The target was nicotinamide-nucleotide amidase from Thiothrix.

Target sequence: MEANALYKLAEQLGQVLSAAEYRLVTAESCTGGGIAKICTEVAGSSAWFDCAWVTYSNQSKQDLLGVSAQTLLEHGAVSEATVVEMVQGALKRAKAQVAIAVSGIAGPTGGTVYKPVGAVCIAWLIVGQEVQAKTFYFQGDRSKIRDSAVAEALRYLLSLLQ

Starting minibinder sequence: MEEVKKLFKEKGLEKWKLALFSLNGHLFARAFDMEDTDRQVVIGLPGEAPPSPRRVISPEELEMTPEELVNAVKKAIEEGKGPVGDEH

Co-folded model of the target and the binder:
Amino acid sequence: MEANALYKLAEQLGQVLSAAEYRLVTAESCTGGGIAKICTEVAGSSAWFDCAWVTYSNQSKQDLLGVSAQTLLEHGAVSEATVVEMVQGALKRAKAQVAIAVSGIAGPTGGTVYKPVGAVCIAWLIVGQEVQAKTFYFQGDRSKIRDSAVAEALRYLLSLLQ
Amino acid sequence: MEEVKKLFKEKGLEKWKLALFSLNGHLFARAFDMEDTDRQVVIGLPGEAPPSPRRVISPEELEMTPEELVNAVKKAIEEGKGPVGDEH
């Protein structure tokens, strides 16, 4: 994914969120803050971007976002169940209307036969609506997988808002 | 699962918890230290299940005893096998 394409997605998202008077929060793991980074590249983003958590460990997902130990035990950190709890935790803790959560396996290691490298779960939550969660299987190296996850997180949220 | 808790306590793993699941015909155990859930193991278990999406299972569905299960988990912990979570 080209950096210009990611920036354009973030710029479009900011326009839509500003028009709605919505603020965005993010709960990231495998993307390492990449969603927050591209959003804050947009000048004026403080009007629509509120905060981000980078909860890279299981413990931080629990302590900072309230992900349950049972969910992590039964489903693992890379699961729709976990990103649903991450996105709910983020929105509950912020004065915002929209949240994105991401957890996945960027590689080059960490994959298993049942969760390969490139498996990324993303959740979206807009106040007053049901949480949406999806699992993707991106290809490429670590950097490309992370960028693809950022792109898809932004792209699908735009579709939900329009 | 009470028998597993008792055996964990007897073997010095009293803060650990265990979940069993099947996925695509395979059986697995995940265990982690409740005081540091990044200390975890995931091991394959003997037996088969129908090809299906992930499903939580009970110890009674296994072809092994609770003692055999706990011993396998303890061995995996001692060998230092297991990712720090599912992410990298």
């Amino acid at each position: 994914m080209e950096a210009n394409a990611l920036y354009k997605l973030a710029e479009q998202l900011g326009q839509v969120l500003s028009a709605a008077e919505y603020r965005l929060v993010t709960a990231e793991s495998c993307t390492g803050g990449g969603i927050a980074k591209i959003c804050t590249e947009v000048a004026g983003s403080s009007a629509w971007f509120d905060c981000a958590w980078v909860t890279y460990s299981n413990q931080s997902k629990q302590d900072l976002l309230g992900v349950s130990a049972q969910t992590l035990l039964e489903h693992g950190a890379v699961s729709e169940a976990t990103v649903v709890e991450m996105v709910q935790g983020a929105l509950k803790r912020a004065k915002a209307q929209v949240a994105i959560a991401v957890s996945g396996i960027a590689g080059p290691t960490g994959g298993t036969v049942y969760k390969p490298v490139g498996a990324v779960c993303i959740a979206w939550l807009i106040v007053g609506q049901e949480v949406q969660a999806k699992t993707f299987y991106f290809q490429g190296d670590r950097s490309k997988i992370r960028d693809s996850a950022v792109a898809e997180a932004l792209r699908y949220l735009l579709s939900l808002l329009q | 699962m009470e028998e597993v808790k008792k055996l964990f306590k007897e073997k010095g793993l009293e803060k650990w918890k265990l979940a069993l699941f099947s996925l695509n015909g395979h059986l697995f155990a995940r265990a982690f230290d409740m005081e540091d859930t990044d200390r975890q193991v995931v091991i394959g278990l003997p037996g088969e299940a129908p090809p299906s999406p992930r499903r939580v299972i009970s110890p009674e569905e296994l072809e092994m005893t609770p003692e055999e299960l706990v011993n396998a988990v303890k061995k995996a912990i001692e060998e230092g096998k297991g990712p720090v979570g599912d992410e990298h």

Every structure and binding outcome described here came from computation rather than experiment.

## Round 1: A19Q+R30M+D36R

Given A19Q+R30M+D36R, the model expected greatly diminished binding. In the starting design, binder Ala19 lay against target Leu73 and Glu74, while binder Arg30 hydrogen-bonded to target Tyr114 and the Leu73 backbone. Binder Asp36 only grazed target Gln59. The variant could not be placed reliably. Crowding by glutamine or the loss of arginine's hydrogen bonds may have contributed, and the starting design remained the running best.

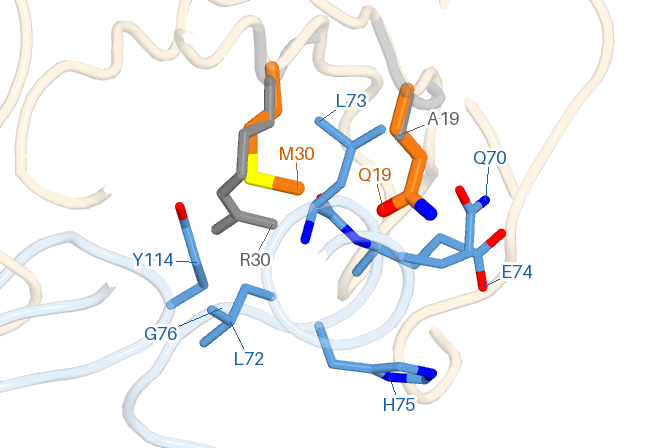
R30M and A19Q overlaid on the earlier pose near target Leu73, Glu74 and Tyr114, with old side chains gray, new ones orange and target residues blue. Throughout, dashed lines are the polar contacts of just the one model drawn; the text counts only contacts that most of the models share.

## Round 2: T37F

T37F, when placed in the running best, shifted predicted binding very unfavorably. Binder Thr37, in a loop, had hydrogen-bonded to target Gln62 and, through its backbone, to target Asn58. No dependable pose emerged with phenylalanine, whose ring lacks a hydroxyl and was perhaps too bulky for this spot. Threonine stayed.

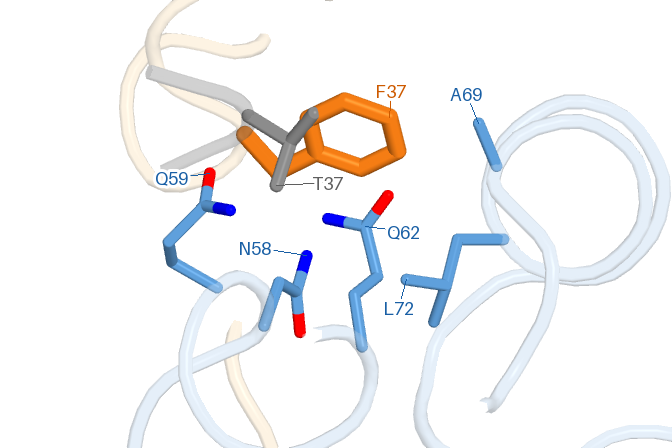
T37F beside target Asn58, Gln59 and Gln62.

## Round 3: R30N+R54L+D86F

The R30N+R54L+D86F variant was predicted to associate less readily than the running best and was dropped. Binder Arg30, Arg54 and Asp86 had hydrogen-bonded to the target backbone at Leu73, Glu74 and Ala77, respectively, and the aspartate also formed a salt bridge with target Lys115. Shorter or nonpolar replacements probably gave up some of these links, but the new pose was too uncertain to tell.

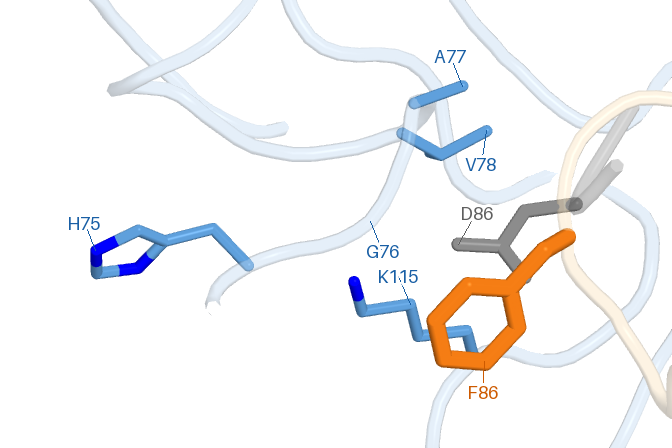
D86F with target Gly76, Ala77 and Lys115.

## Round 4: R54Y

With R54Y, the model expected greatly improved binding. The binder's loop residue Arg54 had rested on target His75, close to the like charge of target Lys115. Tyrosine kept the His75 contact and the hydrogen bond to the target's Glu74 backbone, and added packing against Glu74. Elsewhere, binder Val84 gained contacts with target Thr112 and Tyr114. Relief of charge repulsion and fuller packing plausibly explained the gain, and this variant became the running best.

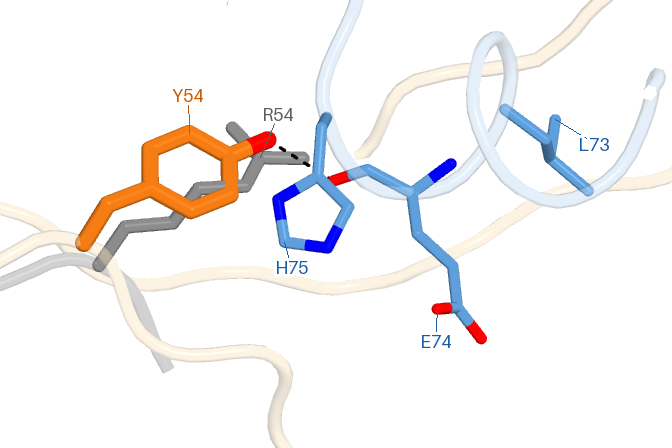
R54Y next to target Leu73, Glu74 and His75.

## Round 5: L18K+Y54F+G85R

Placing L18K+Y54F+G85R in the running best weakened predicted binding sharply, and the set was discarded. Binder Leu18 had only brushed target Leu73, while binder Gly85 shared a backbone hydrogen bond with target Gly110. Phenylalanine at binder position 54 lacked the hydroxyl that had bonded to target Glu74. With three changes and no trustworthy pose, the loss could not be assigned to any one of them.

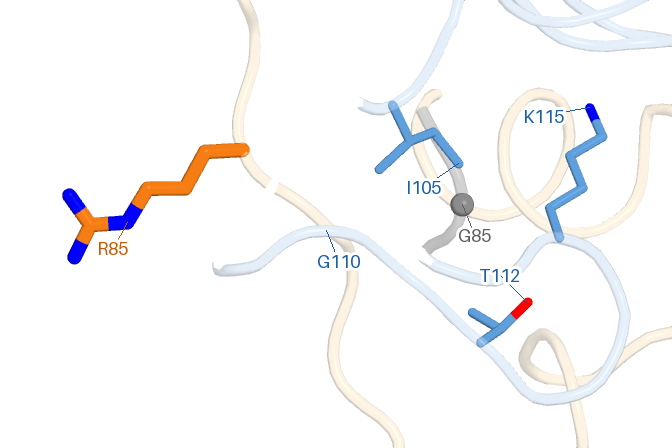
G85R overlaid on the earlier pose, with target Ile105, Gly110, Thr112 and Lys115.

## Round 6: T37A

The T37A variant was modelled as associating far less readily than the running best and was not kept. Its placement was unresolved, but alanine could not have supplied binder Thr37's side-chain hydrogen bond to target Gln62. Together with T37F, this suggested that the loop position tolerated neither a large ring nor a cut back to a single methyl group.

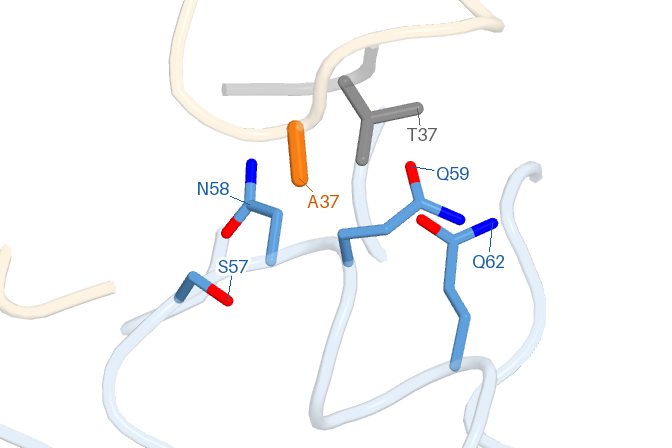
T37A overlaid on the earlier pose near target Asn58 and Gln62.

## Round 7: G85E

Given G85E, expected binding was much diminished, so glycine stayed. Binder Gly85 had bonded backbone to backbone with target Gly110, and the variant yielded no reliable complex. Glycine permits close approaches and backbone angles that other residues disfavor. A need for that freedom would fit both this result and the earlier set containing G85R, despite their opposite charges.

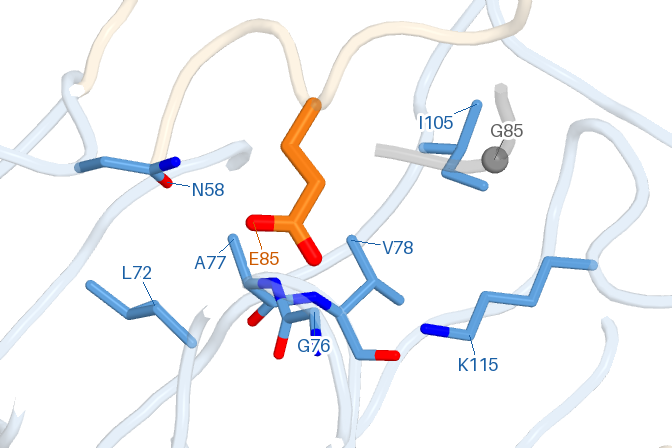
G85E overlaid on the earlier pose, with target Gly76, Ala77, Val78 and Lys115.

## Round 8: F32V

F32V, introduced into the running best, left predicted binding about where it was. Binder Phe32, on the second strand, had covered target Ala69, Leu72 and Leu73, whereas valine reached only Leu73. Binder Lys17 and Met34 also settled against that leucine, perhaps compensating, while binder Val56 lost its packing on target Glu74 and binder Val84 its hydrogen bond to target Tyr114. The mutation was not carried forward.

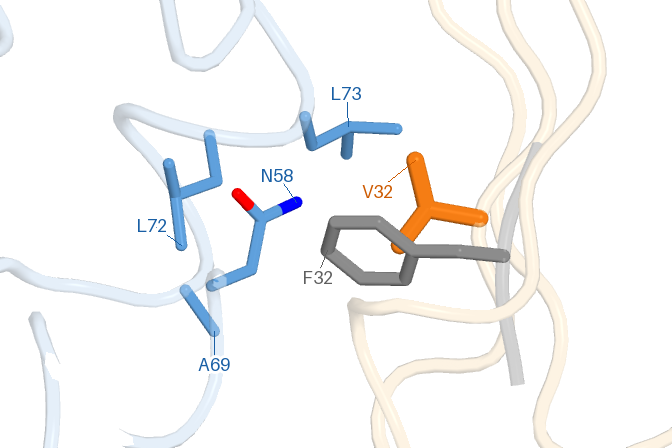
F32V facing target Ala69, Leu72 and Leu73.

## Round 9: V84L

The V84L variant was predicted to associate far less readily than the running best. Binder Val84 had sat against target Thr112, with a backbone hydrogen bond to target Tyr114. Leucine leaned on the tyrosine instead, and neighboring binder Gly85 lost its bond to target Gly110. The longer side chain seemed to displace the loop backbone, and valine was retained.

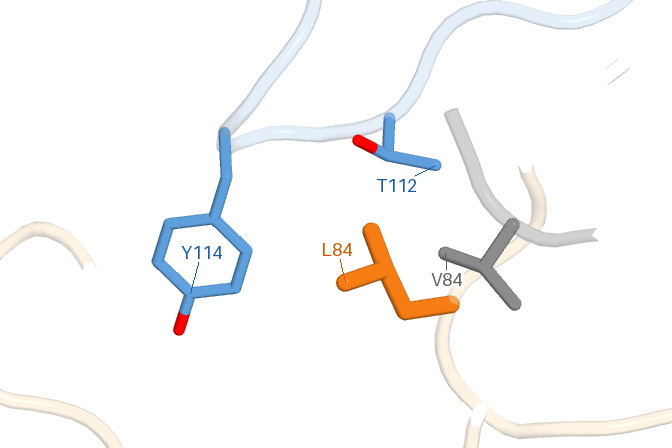
V84L with target Thr112 and Tyr114, the old binder overlaid on the new pose.

## Round 10: F21Y+D38E+E87Q

For F21Y+D38E+E87Q, the model expected much poorer binding. Binder Phe21 had contacted target Tyr114, and binder Asp38 had hydrogen-bonded to the target backbone at Asn58 and Gln59. Binder Glu87 had bonded to target Ser29 and Cys30 and formed a salt bridge with target Lys61. Without a credible pose, the added hydroxyl, longer acid and lost charge all remained possible causes. None was kept.

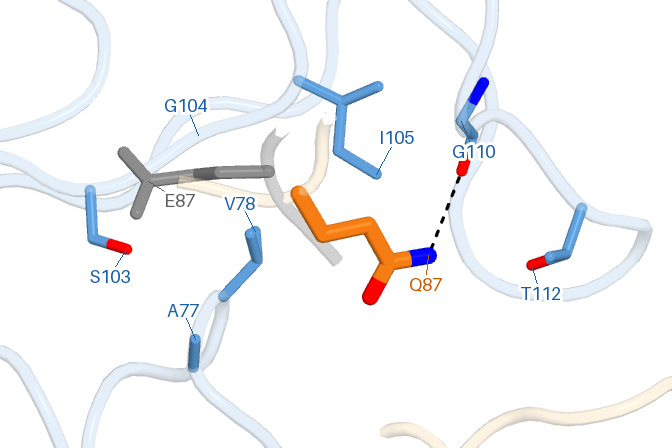
E87Q among target Ala77, Val78, Ser103, Gly104 and Ile105.

## Round 11: L23S

L23S, when placed in the running best, shifted predicted binding favorably. Binder Leu23, on the first strand, had pressed against target Tyr114, whereas serine hardly reached it. A smaller residue may have given the ring more room, though the contacts alone did not explain the gain. L23S joined R54Y in the running best.

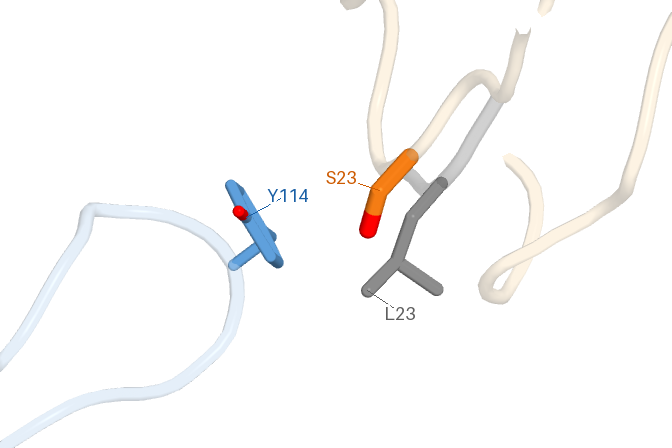
L23S beside target Tyr114.

## Round 12: S23Q+F28G+D38H

The S23Q+F28G+D38H variant was computed to associate far less readily than the running best and was set aside. No convincing pose was found. Glycine removed the binder Phe28 ring that had lain on target Val113 and Tyr114, and may have loosened the second strand. Histidine replaced the carboxylate bonded to the target's Asn58 and Gln59 backbone, and glutamine restored bulk at binder position 23. Their effects could not be separated.

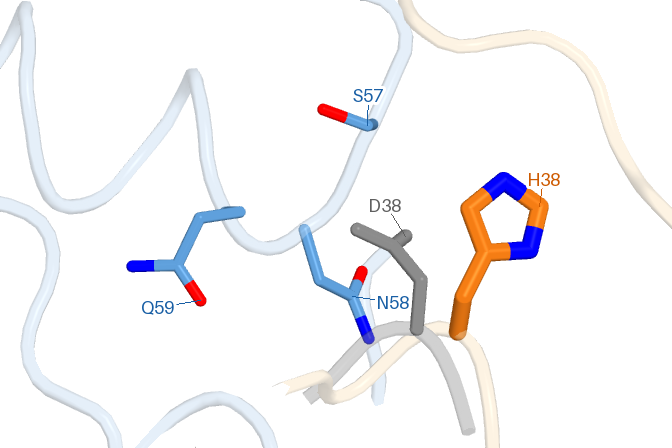
D38H overlaid on the earlier pose near target Ser57, Asn58 and Gln59.

## Round 13: L18A

Given L18A, the model expected severely diminished binding, and leucine stayed. Binder Leu18 had made only glancing contact with target Leu73, so the interface offered little explanation, and the variant's pose was uncertain. This first-strand leucine may have supported the binder's own fold, which would also fit the earlier loss with the set containing L18K.

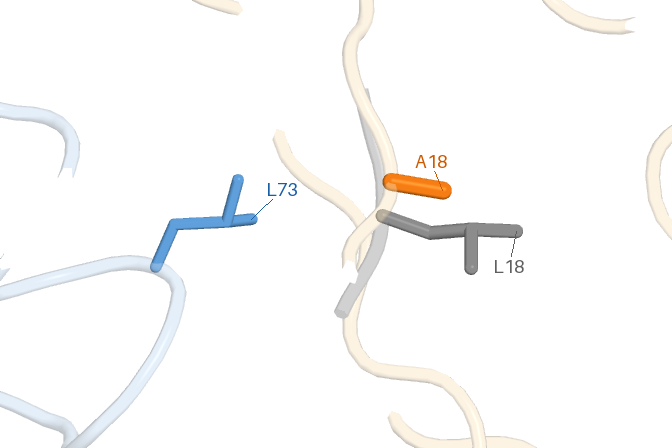
L18A near target Leu73.

## Round 14: E87Q

Placing E87Q in the running best left predicted binding essentially unchanged. In the model of the current running best, binder Glu87 only skimmed target Ala77, Val78, Gly104 and Ile105, and glutamine skimmed just the first two. The charge appeared dispensable here, though the altered loop contacts limited any comparison with round 10. Glutamate was retained.

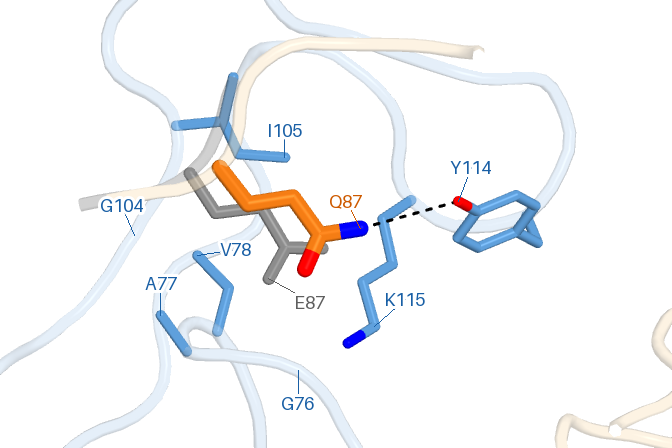
E87Q with target Ala77, Val78, Gly104 and Ile105.

## Round 15: F32M+V56L+D86Y

The F32M+V56L+D86Y variant was predicted to associate more readily than the running best and replaced it. Binder Met32 held target Leu72 and Leu73 but gave up Ala69, and binder Leu56 lay against target Glu74 as valine had. Binder Asp86 had by now been only faintly in contact with target Ile105 and Gly110, whereas tyrosine packed against target Thr109 and Gly110. Binder Lys17 and Met34 also gained contact with target Leu73. Broader nonpolar packing probably helped, but no single mutation could be credited.

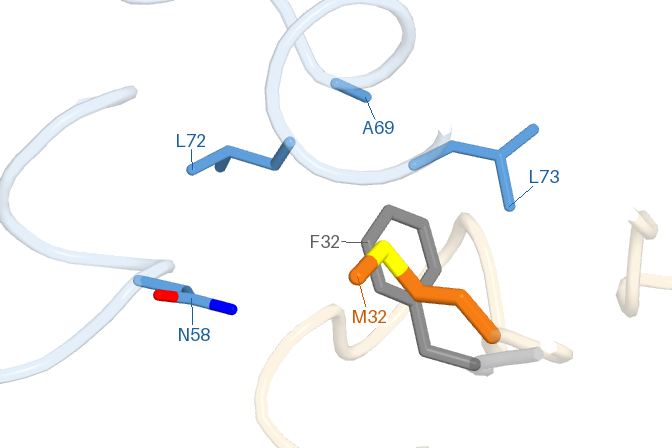
F32M facing target Ala69, Leu72 and Leu73.

## Round 16: S23E+T37P+Y86E

With S23E+T37P+Y86E, expected binding was roughly unaltered, and the running best stood. In a shifted pose, binder Glu23 added a hydrogen bond to target Tyr114, while binder Glu86 lost tyrosine's packing. Binder Pro37 gave up the hydrogen bond to target Gln62, kept its backbone bond to target Asn58, and nestled against both residues and Gln59. Gains and losses may have cancelled, with compact proline fitting where alanine and phenylalanine apparently had not.

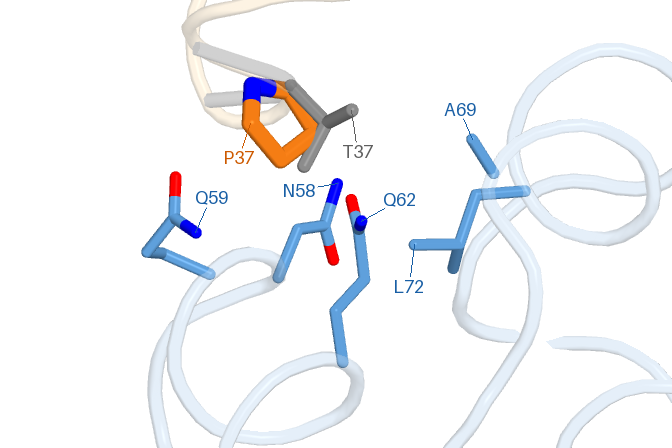
T37P beside target Asn58, Gln59 and Gln62.

## Round 17: R30V+D38E+V42I

R30V+D38E+V42I, added to the running best, shifted predicted binding very unfavorably and was rejected. Binder Arg30 had hydrogen-bonded to the target backbone at Leu73 and Glu74, whereas valine scarcely reached Leu73. Packing on target Tyr114 faded at binder position 42, on the third strand, and was lost from binder Tyr54. Binder Glu38 kept aspartate's contacts, so those other losses seemed the likelier causes, although none was isolated.

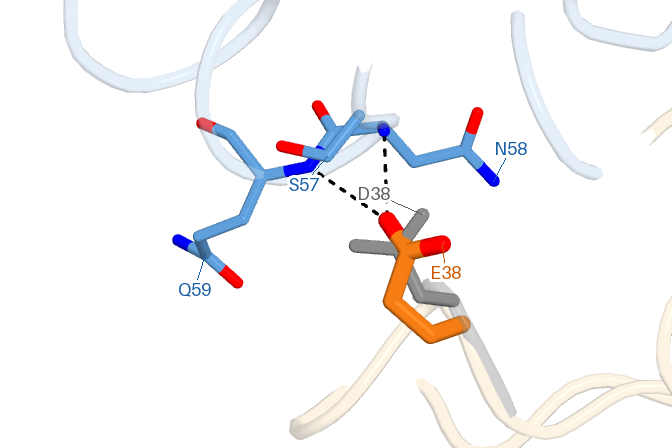
D38E with target Ser57, Asn58 and Gln59.

## The final design

The overall best came from round 15 and carried L23S+F32M+R54Y+V56L+D86Y. It was predicted to bind far better than the start, with a confidently modelled interface.

Final sequence: MEEVKKLFKEKGLEKWKLALFSSNGHLFARAMDMEDTDRQVVIGLPGEAPPSPYRLISPEELEMTPEELVNAVKKAIEEGKGPVGYEH

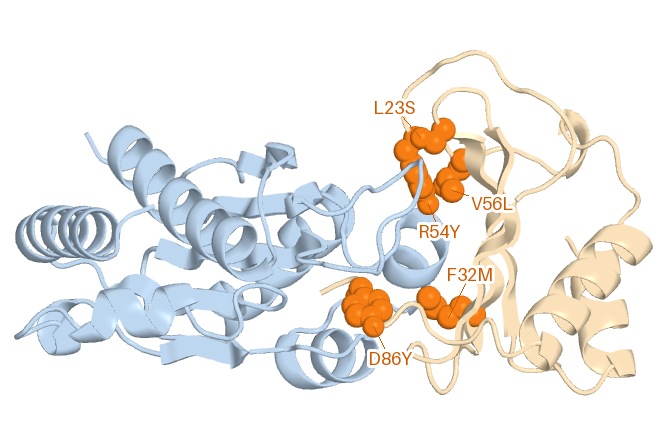
The whole final complex, with the target pale blue, the binder pale orange and side chains that differ from the start as orange spheres.

## What the predictions favored

The predictions favored a largely nonpolar binder face over two target residues. Binder Lys17, Ala19, Met32 and Met34 covered target Leu73, while binder Phe21, Phe28, Val42 and a small Ser23 surrounded target Tyr114.

They also favored side chains that hydrogen-bonded to exposed target backbone. Binder Arg30 did so at target Leu73 and Glu74, and binder Asp38 at target Asn58 and Gln59. Every set replacing either fared worse, though neither was changed alone. At binder position 54, neutral tyrosine was preferred to arginine near target Lys115.

In the binder's loops, the models preferred a compact, medium-sized residue such as threonine at 37, valine at 84 and glycine at 85. Binder Tyr86 added packing, and binder His88, never varied, made several hydrogen bonds around target Ser29 and Ser103. Binder positions 32 and 87 were more forgiving. The binder changes to avoid were added bulk at 84 or 85, a large ring or alanine at 37, and trimming Leu18, however slight its contact looked.